# Redesigning a minibinder for a bacterial HPt domain-containing protein

Target, a bacterial HPt domain-containing protein: MTTPIPVVIDQDLEDIVPGYLENRQKDIKDLNKALEEGDFQTASVLGHRMKGSGAGYGFDEITEIGKTIELAAKASDSSAIAEGVSRLVDYLERVEISYE

Starting binder, 93 residues: PNEEILEKLYSLVDRSMERLAELIEALEEEEEEEGPDHPGPGKEARIEILENPYYIVVDVLENVEDSDDAQFRRDLYNLKNQIRMRIDAIKRQ

The target site is mostly helical. One stretch includes Asp12, Ile16, Gly19, Tyr20, Asn23 and Arg24, and another includes His48, Arg49, Lys51, Gly52, Ser53, Ala55, Gly56 and Tyr57. Asp10 lies on a strand. The binder meets this surface with its first and second helices.

All structures and effects described here are a model's predictions, plausible but untested by experiment. Each round makes replacements in the parent sequence, the best binder so far, and is judged against it.

## Round 1: I49T and N52A

Both positions lie in the binder's second helix. Ile49 has no steady target contact, while Asn52 hydrogen-bonds to the backbone of target Gly52. Is predicted binding diminished in this variant?

Result: No, it is predicted to be enhanced, and both replacements enter the parent sequence. Thr49 makes no steady contact either, and Ala52 packs on target Ala55. A small, helix-favoring side chain may suit this flat patch, although neither replacement is tested alone.

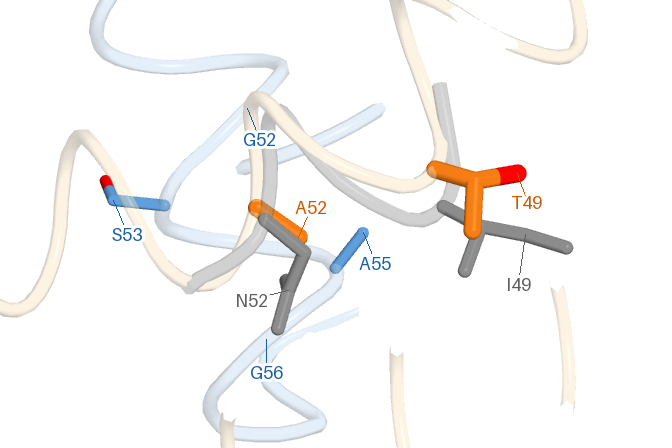
N52A and I49T near target Gly52, Ala55 and Gly56, with old side chains gray, new ones orange and target residues blue. Only one of the repeated predictions is pictured each time, with dashes for its possible hydrogen bonds; the description keeps to bonds found in a majority of the models.

## Round 2: D59N

Binder Asp59, in the second helix, packs on target Tyr20 and Asn23 and forms a salt bridge with target Arg24. Is D59N predicted to be affinity-enhancing, affinity-reducing or affinity-neutral?

Result: Strongly affinity-reducing in the model, which finds no reliable bound arrangement. Asparagine is about the size of aspartate but neutral, so the charge pairing with target Arg24 is probably what matters.

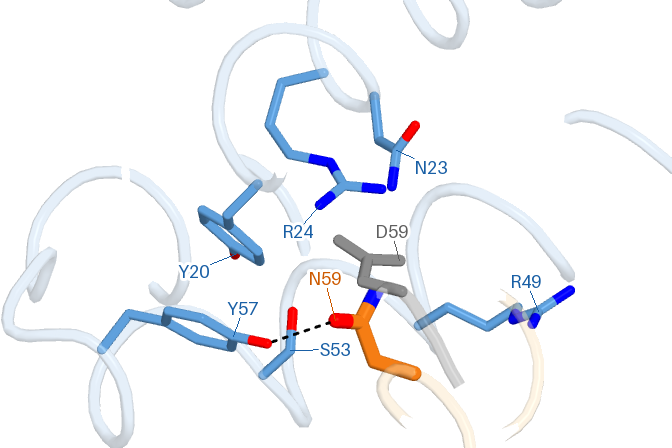
D59N with target Tyr20, Asn23, Arg24 and Arg49.

## Round 3: E51S and N63T

In the binder's second helix, Glu51 packs against and hydrogen-bonds to target His48. Binder Asn63 rests on target Gly19, hydrogen-bonding to its backbone and to target Asn23. Does this pair confer improved recognition of the target?

Result: No, predicted recognition worsens sharply, and the binder's placement becomes uncertain. Both new side chains are shorter and may fall short of their partners. Either could be responsible.

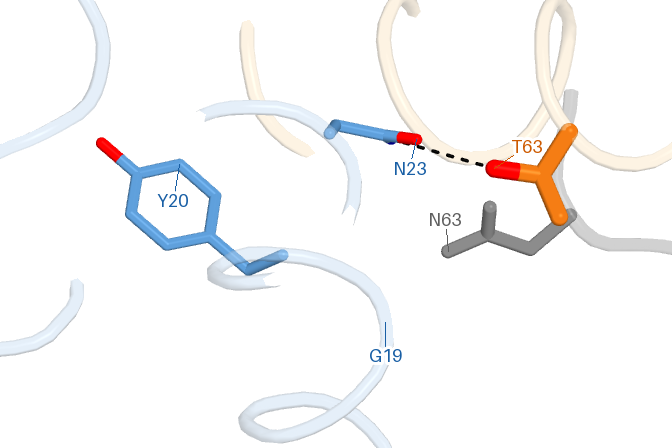
N63T with target Gly19, Tyr20 and Asn23.

## Round 4: Y55D and D59N

The ring of binder Tyr55, in the second helix, lies across target His48, Arg49, Gly52 and Ser53. Binder Asp59 pairs with target Arg24. Do these replacements hurt binding?

Result: Yes, they are predicted to hurt it badly, leaving no dependable model of the complex. D59N does this alone, so the round says little about Y55D, except that a new carboxylate at 55 does not compensate.

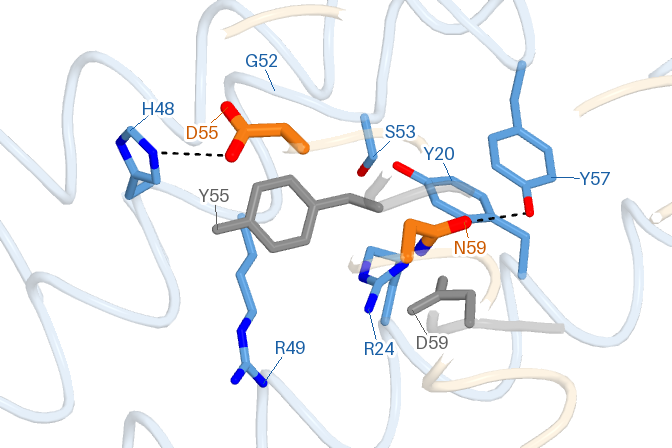
D59N and Y55D with target Tyr20, Arg24, His48, Arg49 and Gly52.

## Round 5: L23V and Y55E

Leu23, in the binder's first helix, has no steady target contact. Binder Tyr55 covers the patch around target Gly52. Is binding preserved in this variant?

Result: No, predicted binding is greatly reduced, with no convincing docked position. Glutamate probably cannot cover the patch as a flat ring does, but valine, a poorer helix former than leucine, may also unsettle the binder.

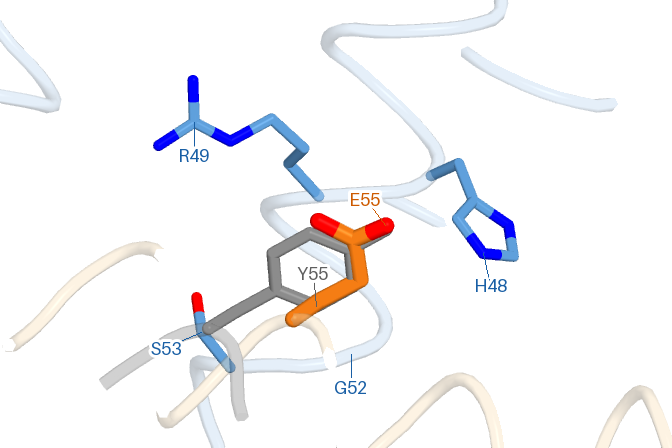
Y55E with target His48, Arg49, Gly52 and Ser53.

## Round 6: I5Y and R15A

In the binder's first helix, Ile5 packs on target Asp15 and Ile16, and Arg15 forms a salt bridge with target Asp10. Is binding diminished by this pair?

Result: Yes, it is predicted to be much diminished, and the model cannot place the binder with confidence. Alanine cannot make the salt bridge, and tyrosine may crowd the space that isoleucine fills. Their shares are unknown.

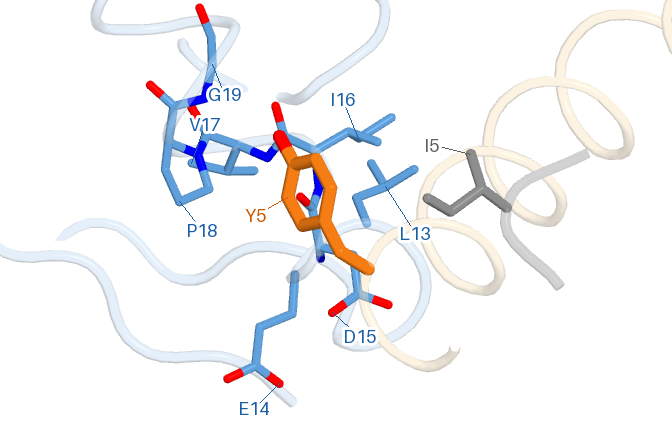
I5Y, with the variant laid onto the parent's pose, near target Asp15 and Ile16.

## Round 7: Y55D

This time binder Tyr55, which spans target His48, Arg49, Gly52 and Ser53, is replaced alone. Does Y55D enhance, reduce or leave unchanged the predicted affinity?

Result: It reduces predicted affinity, though less severely than in combination with D59N. Asp55 hydrogen-bonds to target His48 and packs on target Arg49 and Gly52, but no longer reaches Ser53. Binder Glu51 loses its own hydrogen bond to that histidine.

The first helix also changes its contacts. Binder Leu9 and Leu12 take over from Ile5 on target Ile16, and binder Lys8 moves from target Asp12 to Asp15. The ring's broad surface seems worth more than a new polar contact.

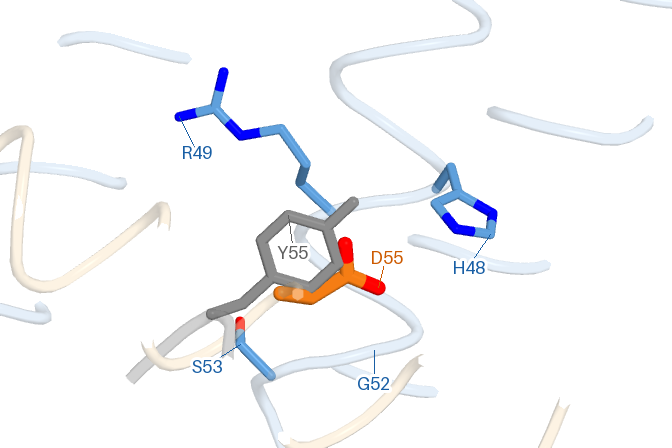
Y55D with target His48, Arg49, Gly52 and Ser53.

## Round 8: K8H and E51R

Binder Lys8, in the first helix, packs on target Asp12, and binder Glu51 hydrogen-bonds to target His48. Do these replacements improve recognition?

Result: No, recognition is predicted to be far worse, and no trustworthy complex emerges. Histidine weakens the positive charge facing an acidic stretch of the target, while arginine brings positive charge toward target His48 and Lys51. Either change could be costly.

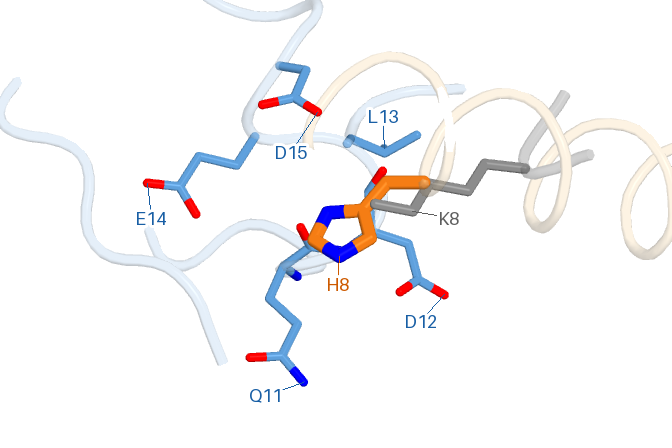
K8H, with the variant laid onto the parent's pose, near target Asp12 and Asp15.

## Round 9: Y55F and I56V

Binder Tyr55 lies over target His48, Arg49, Gly52 and Ser53. Its neighbor Ile56 packs on target Gly56 and Tyr57. Does this pair hurt binding?

Result: No, it is predicted to help greatly, and both replacements join the parent sequence. Phe55 and Val56 keep the same partners, and binder Asp59 gains a backbone hydrogen bond to target Asn23. Shedding a hydroxyl and a methylene may let the helix sit more snugly on this glycine-rich surface. The credit cannot be assigned to one replacement.

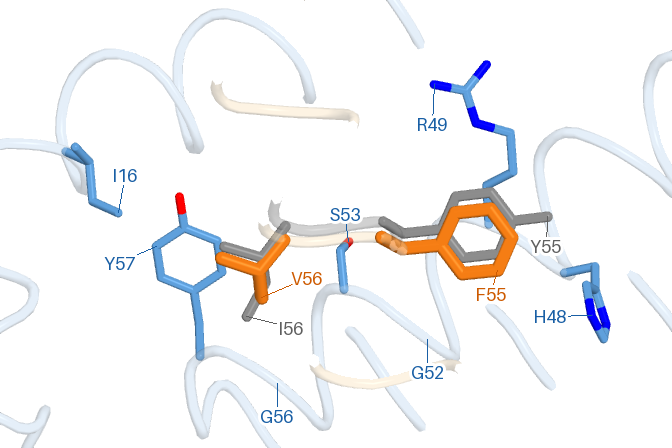
Y55F and I56V with target His48, Arg49, Gly52, Gly56 and Tyr57.

## Round 10: K8E and V58D

Binder Lys8 rests on target Asp12, while Val58, in the binder's second helix, only grazes target Arg49. Is binding preserved with both made acidic?

Result: No, computed binding falls steeply, and the bound position is unresolved. Glu8 would face like charges on target Asp12 and Asp15, and Asp58 may disturb the binder's own packing. Both explanations remain open.

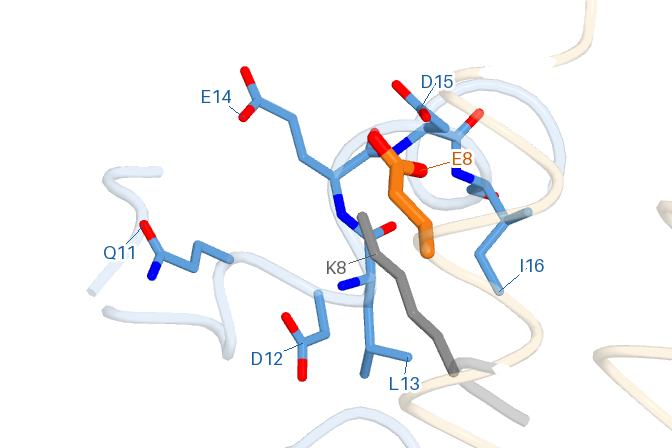
K8E, with the variant laid onto the parent's pose, near target Asp12 and Asp15.

## Round 11: N63Y

Binder Asn63 sits on target Gly19 and hydrogen-bonds to its backbone and to target Asn23. Is binding diminished in the N63Y variant?

Result: Yes, the predicted loss is large. Tyr63 still packs on target Gly19, but the hydrogen bonds disappear, and binder Asp59 stops packing on target Asn23. This spot apparently needs a compact amide of the right reach, which would also fit the outcome with threonine in round 3.

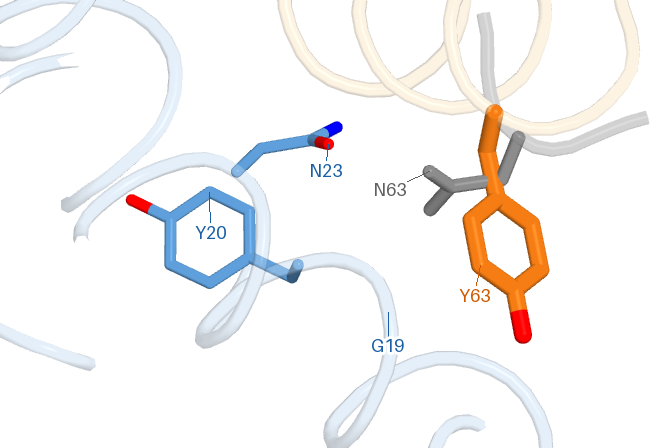
N63Y with target Gly19, Tyr20 and Asn23.

## Round 12: S16F

Ser16, in the binder's first helix, makes no steady contact with the target. Is S16F expected to be affinity-enhancing, affinity-reducing or affinity-neutral?

Result: Affinity-enhancing, by prediction, and Phe16 becomes part of the parent sequence. The ring reaches target Gly56, where the lack of a side chain leaves backbone available for packing. This added contact probably outweighs the loss of the backbone hydrogen bond from binder Asp59 to target Asn23.

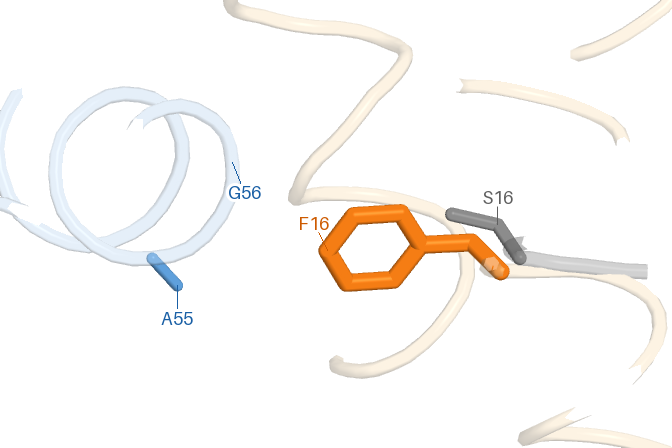
S16F with target Ala55 and Gly56.

## Round 13: R15E and E51V

Binder Arg15 forms a salt bridge with target Asp10, and binder Glu51 packs against and hydrogen-bonds to target His48. Does this pair confer improved recognition?

Result: No, modelled recognition deteriorates sharply, and the binder finds no well-defined place on the target. Glu15 would repel target Asp10, and the valine side chain cannot hydrogen-bond. Either loss might account for the outcome.

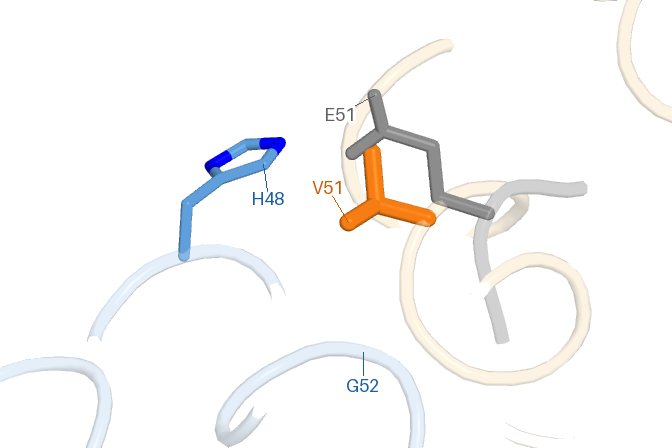
E51V, with the variant laid onto the parent's pose, near target His48 and Gly52.

## Round 14: E48V and E51S

In the binder's second helix, Glu48 forms a salt bridge with target Lys51, and Glu51 engages target His48. Do these replacements hurt binding?

Result: Yes, severely in the prediction, which gives no credible bound structure. Together they remove the acidic patch facing these target residues, a likely cause. Every variant lacking binder Glu51 fares poorly, but each also carries another replacement.

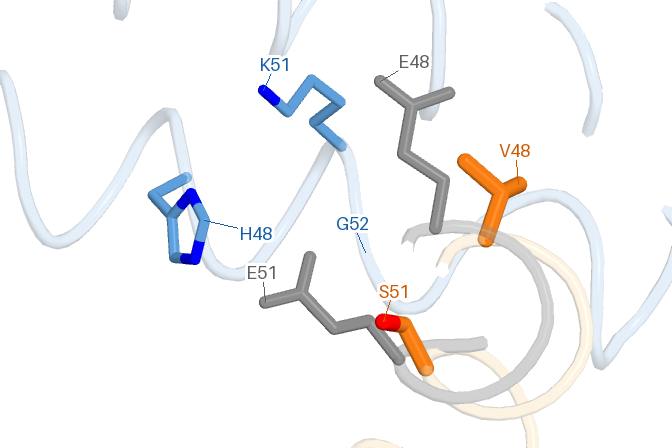
E51S and E48V with target His48, Lys51 and Gly52.

## Round 15: F16I and E62D

Binder Phe16 packs on target Gly56, and Glu62, in the binder's second helix, forms a salt bridge with target Arg49. Is binding preserved in this variant?

Result: No, predicted binding is much weaker, and the docking is in doubt. Isoleucine stays nonpolar and aspartate stays negative, but both are shorter than what they replace. Reach may therefore matter at one or both positions.

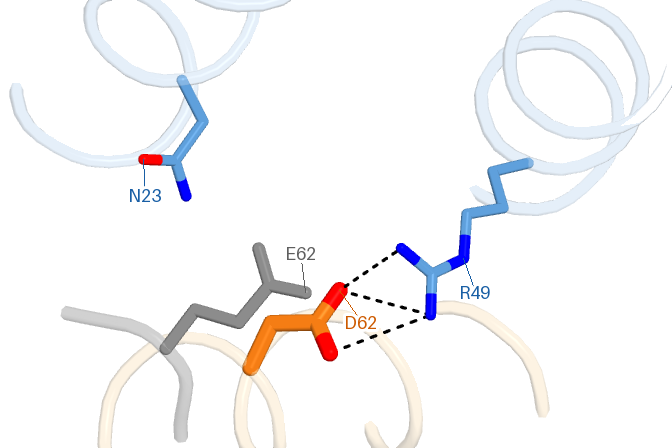
E62D with target Asn23 and Arg49.

## Round 16: Y77E

Tyr77, in the binder's third helix, has no steady target contact. Is binding diminished by Y77E?

Result: Yes, it is predicted to be greatly diminished. Glu77 also stays clear of the target, and binder Asp59 even regains its backbone hydrogen bond to target Asn23. The contacts do not explain the drop, which might reflect altered packing or charge within the binder.

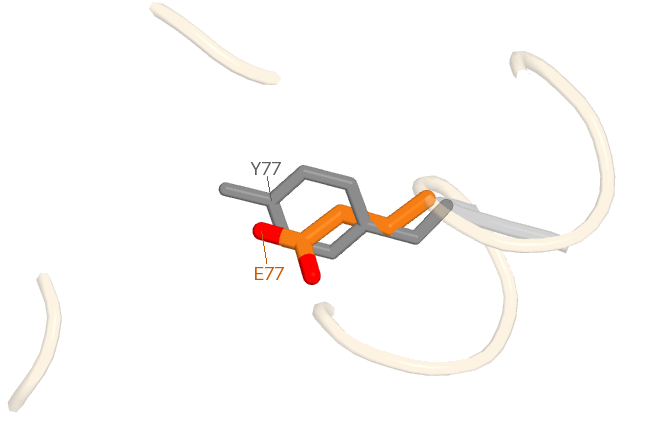
Y77E, with no target residue close enough to be drawn.

## Round 17: A26E and F72Y

Neither Ala26 in the binder's first helix nor Phe72 in its third touches the target steadily. Is this pair predicted to enhance affinity, reduce it or be neutral?

Result: It greatly reduces predicted affinity. Neither new residue engages the target, and binder Ile5 gains packing on target Asp15, so the interface offers no clear explanation. The added polar groups may disturb how the binder's helices fit together.

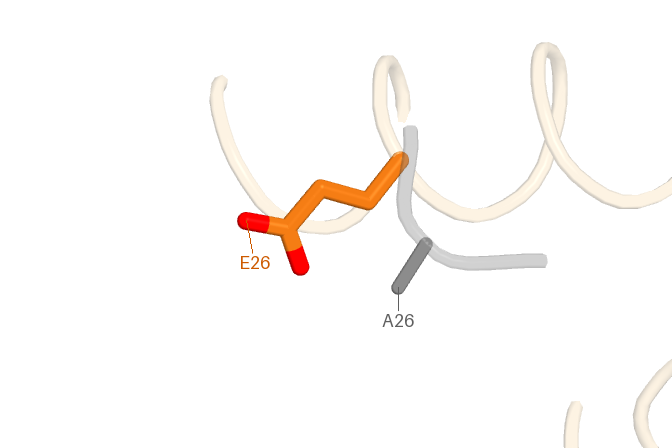
A26E, with the old binder laid onto the new pose and no target residue close enough to be drawn.

## Round 18: K91E

Lys91, near the end of the binder's third helix, has no steady target contact. Does K91E improve recognition?

Result: No, predicted recognition is essentially unaffected, and the parent sequence is kept. Glu91 makes no steady contact either, although binder Val60 loses its packing on target Ile16. This end of the helix probably tolerates a charge reversal because it lies away from the site.

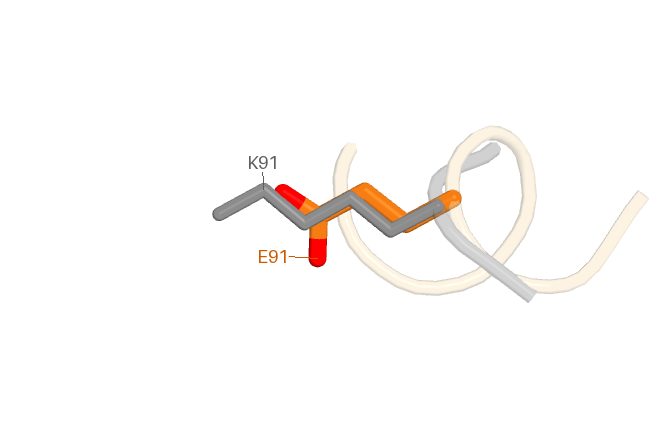
K91E, with no target residue close enough to be drawn.

## The final design

The best design is the round 12 variant, carrying S16F, I49T, N52A, Y55F and I56V. Its interface is modelled with confidence, and it is predicted to bind far better than the starting binder.

Final sequence: PNEEILEKLYSLVDRFMERLAELIEALEEEEEEEGPDHPGPGKEARIETLEAPYFVVVDVLENVEDSDDAQFRRDLYNLKNQIRMRIDAIKRQ

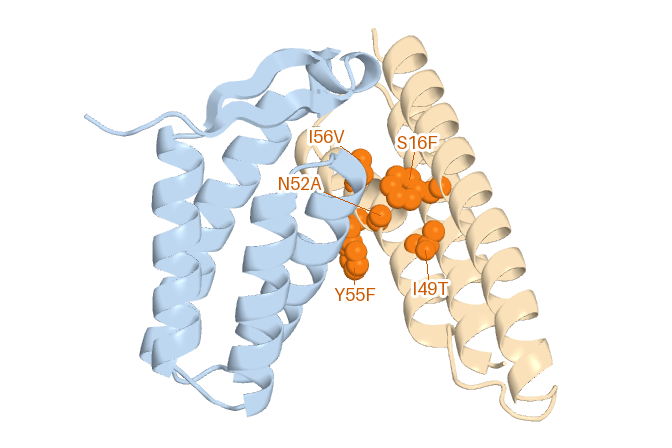
The final complex, with the target pale blue, the binder pale orange and side chains that differ from the start as orange spheres.

## What this target wants from a binder

The predictions favor close, nonpolar packing over the target's glycine-rich helix. Binder position 55 suits an aromatic ring over target Gly52, and a phenylalanine at 16 adds cover on target Gly56. Small side chains, Ala52 and Val56, complete this patch in the best design, though each arrives with another replacement. Binder Ile5 and Val60 pack on target Ile16.

Around that patch, the predictions favor matched polar partners. The clearest needs are a negative charge at binder 59 for target Arg24 and an asparagine at 63 for target Gly19 and Asn23. Paired replacements give less direct support for keeping binder Glu48, Glu51 and Glu62 opposite target Lys51, His48 and Arg49, and binder Lys8 and Arg15 opposite target Asp12 and Asp10.

The predictions disfavor acids at binder 55, neutralizing 59, a bulky ring at 63, and shortening or reversing the charged contacts. They also argue for caution away from the interface, where Y77E and the A26E and F72Y pair are costly without touching the target.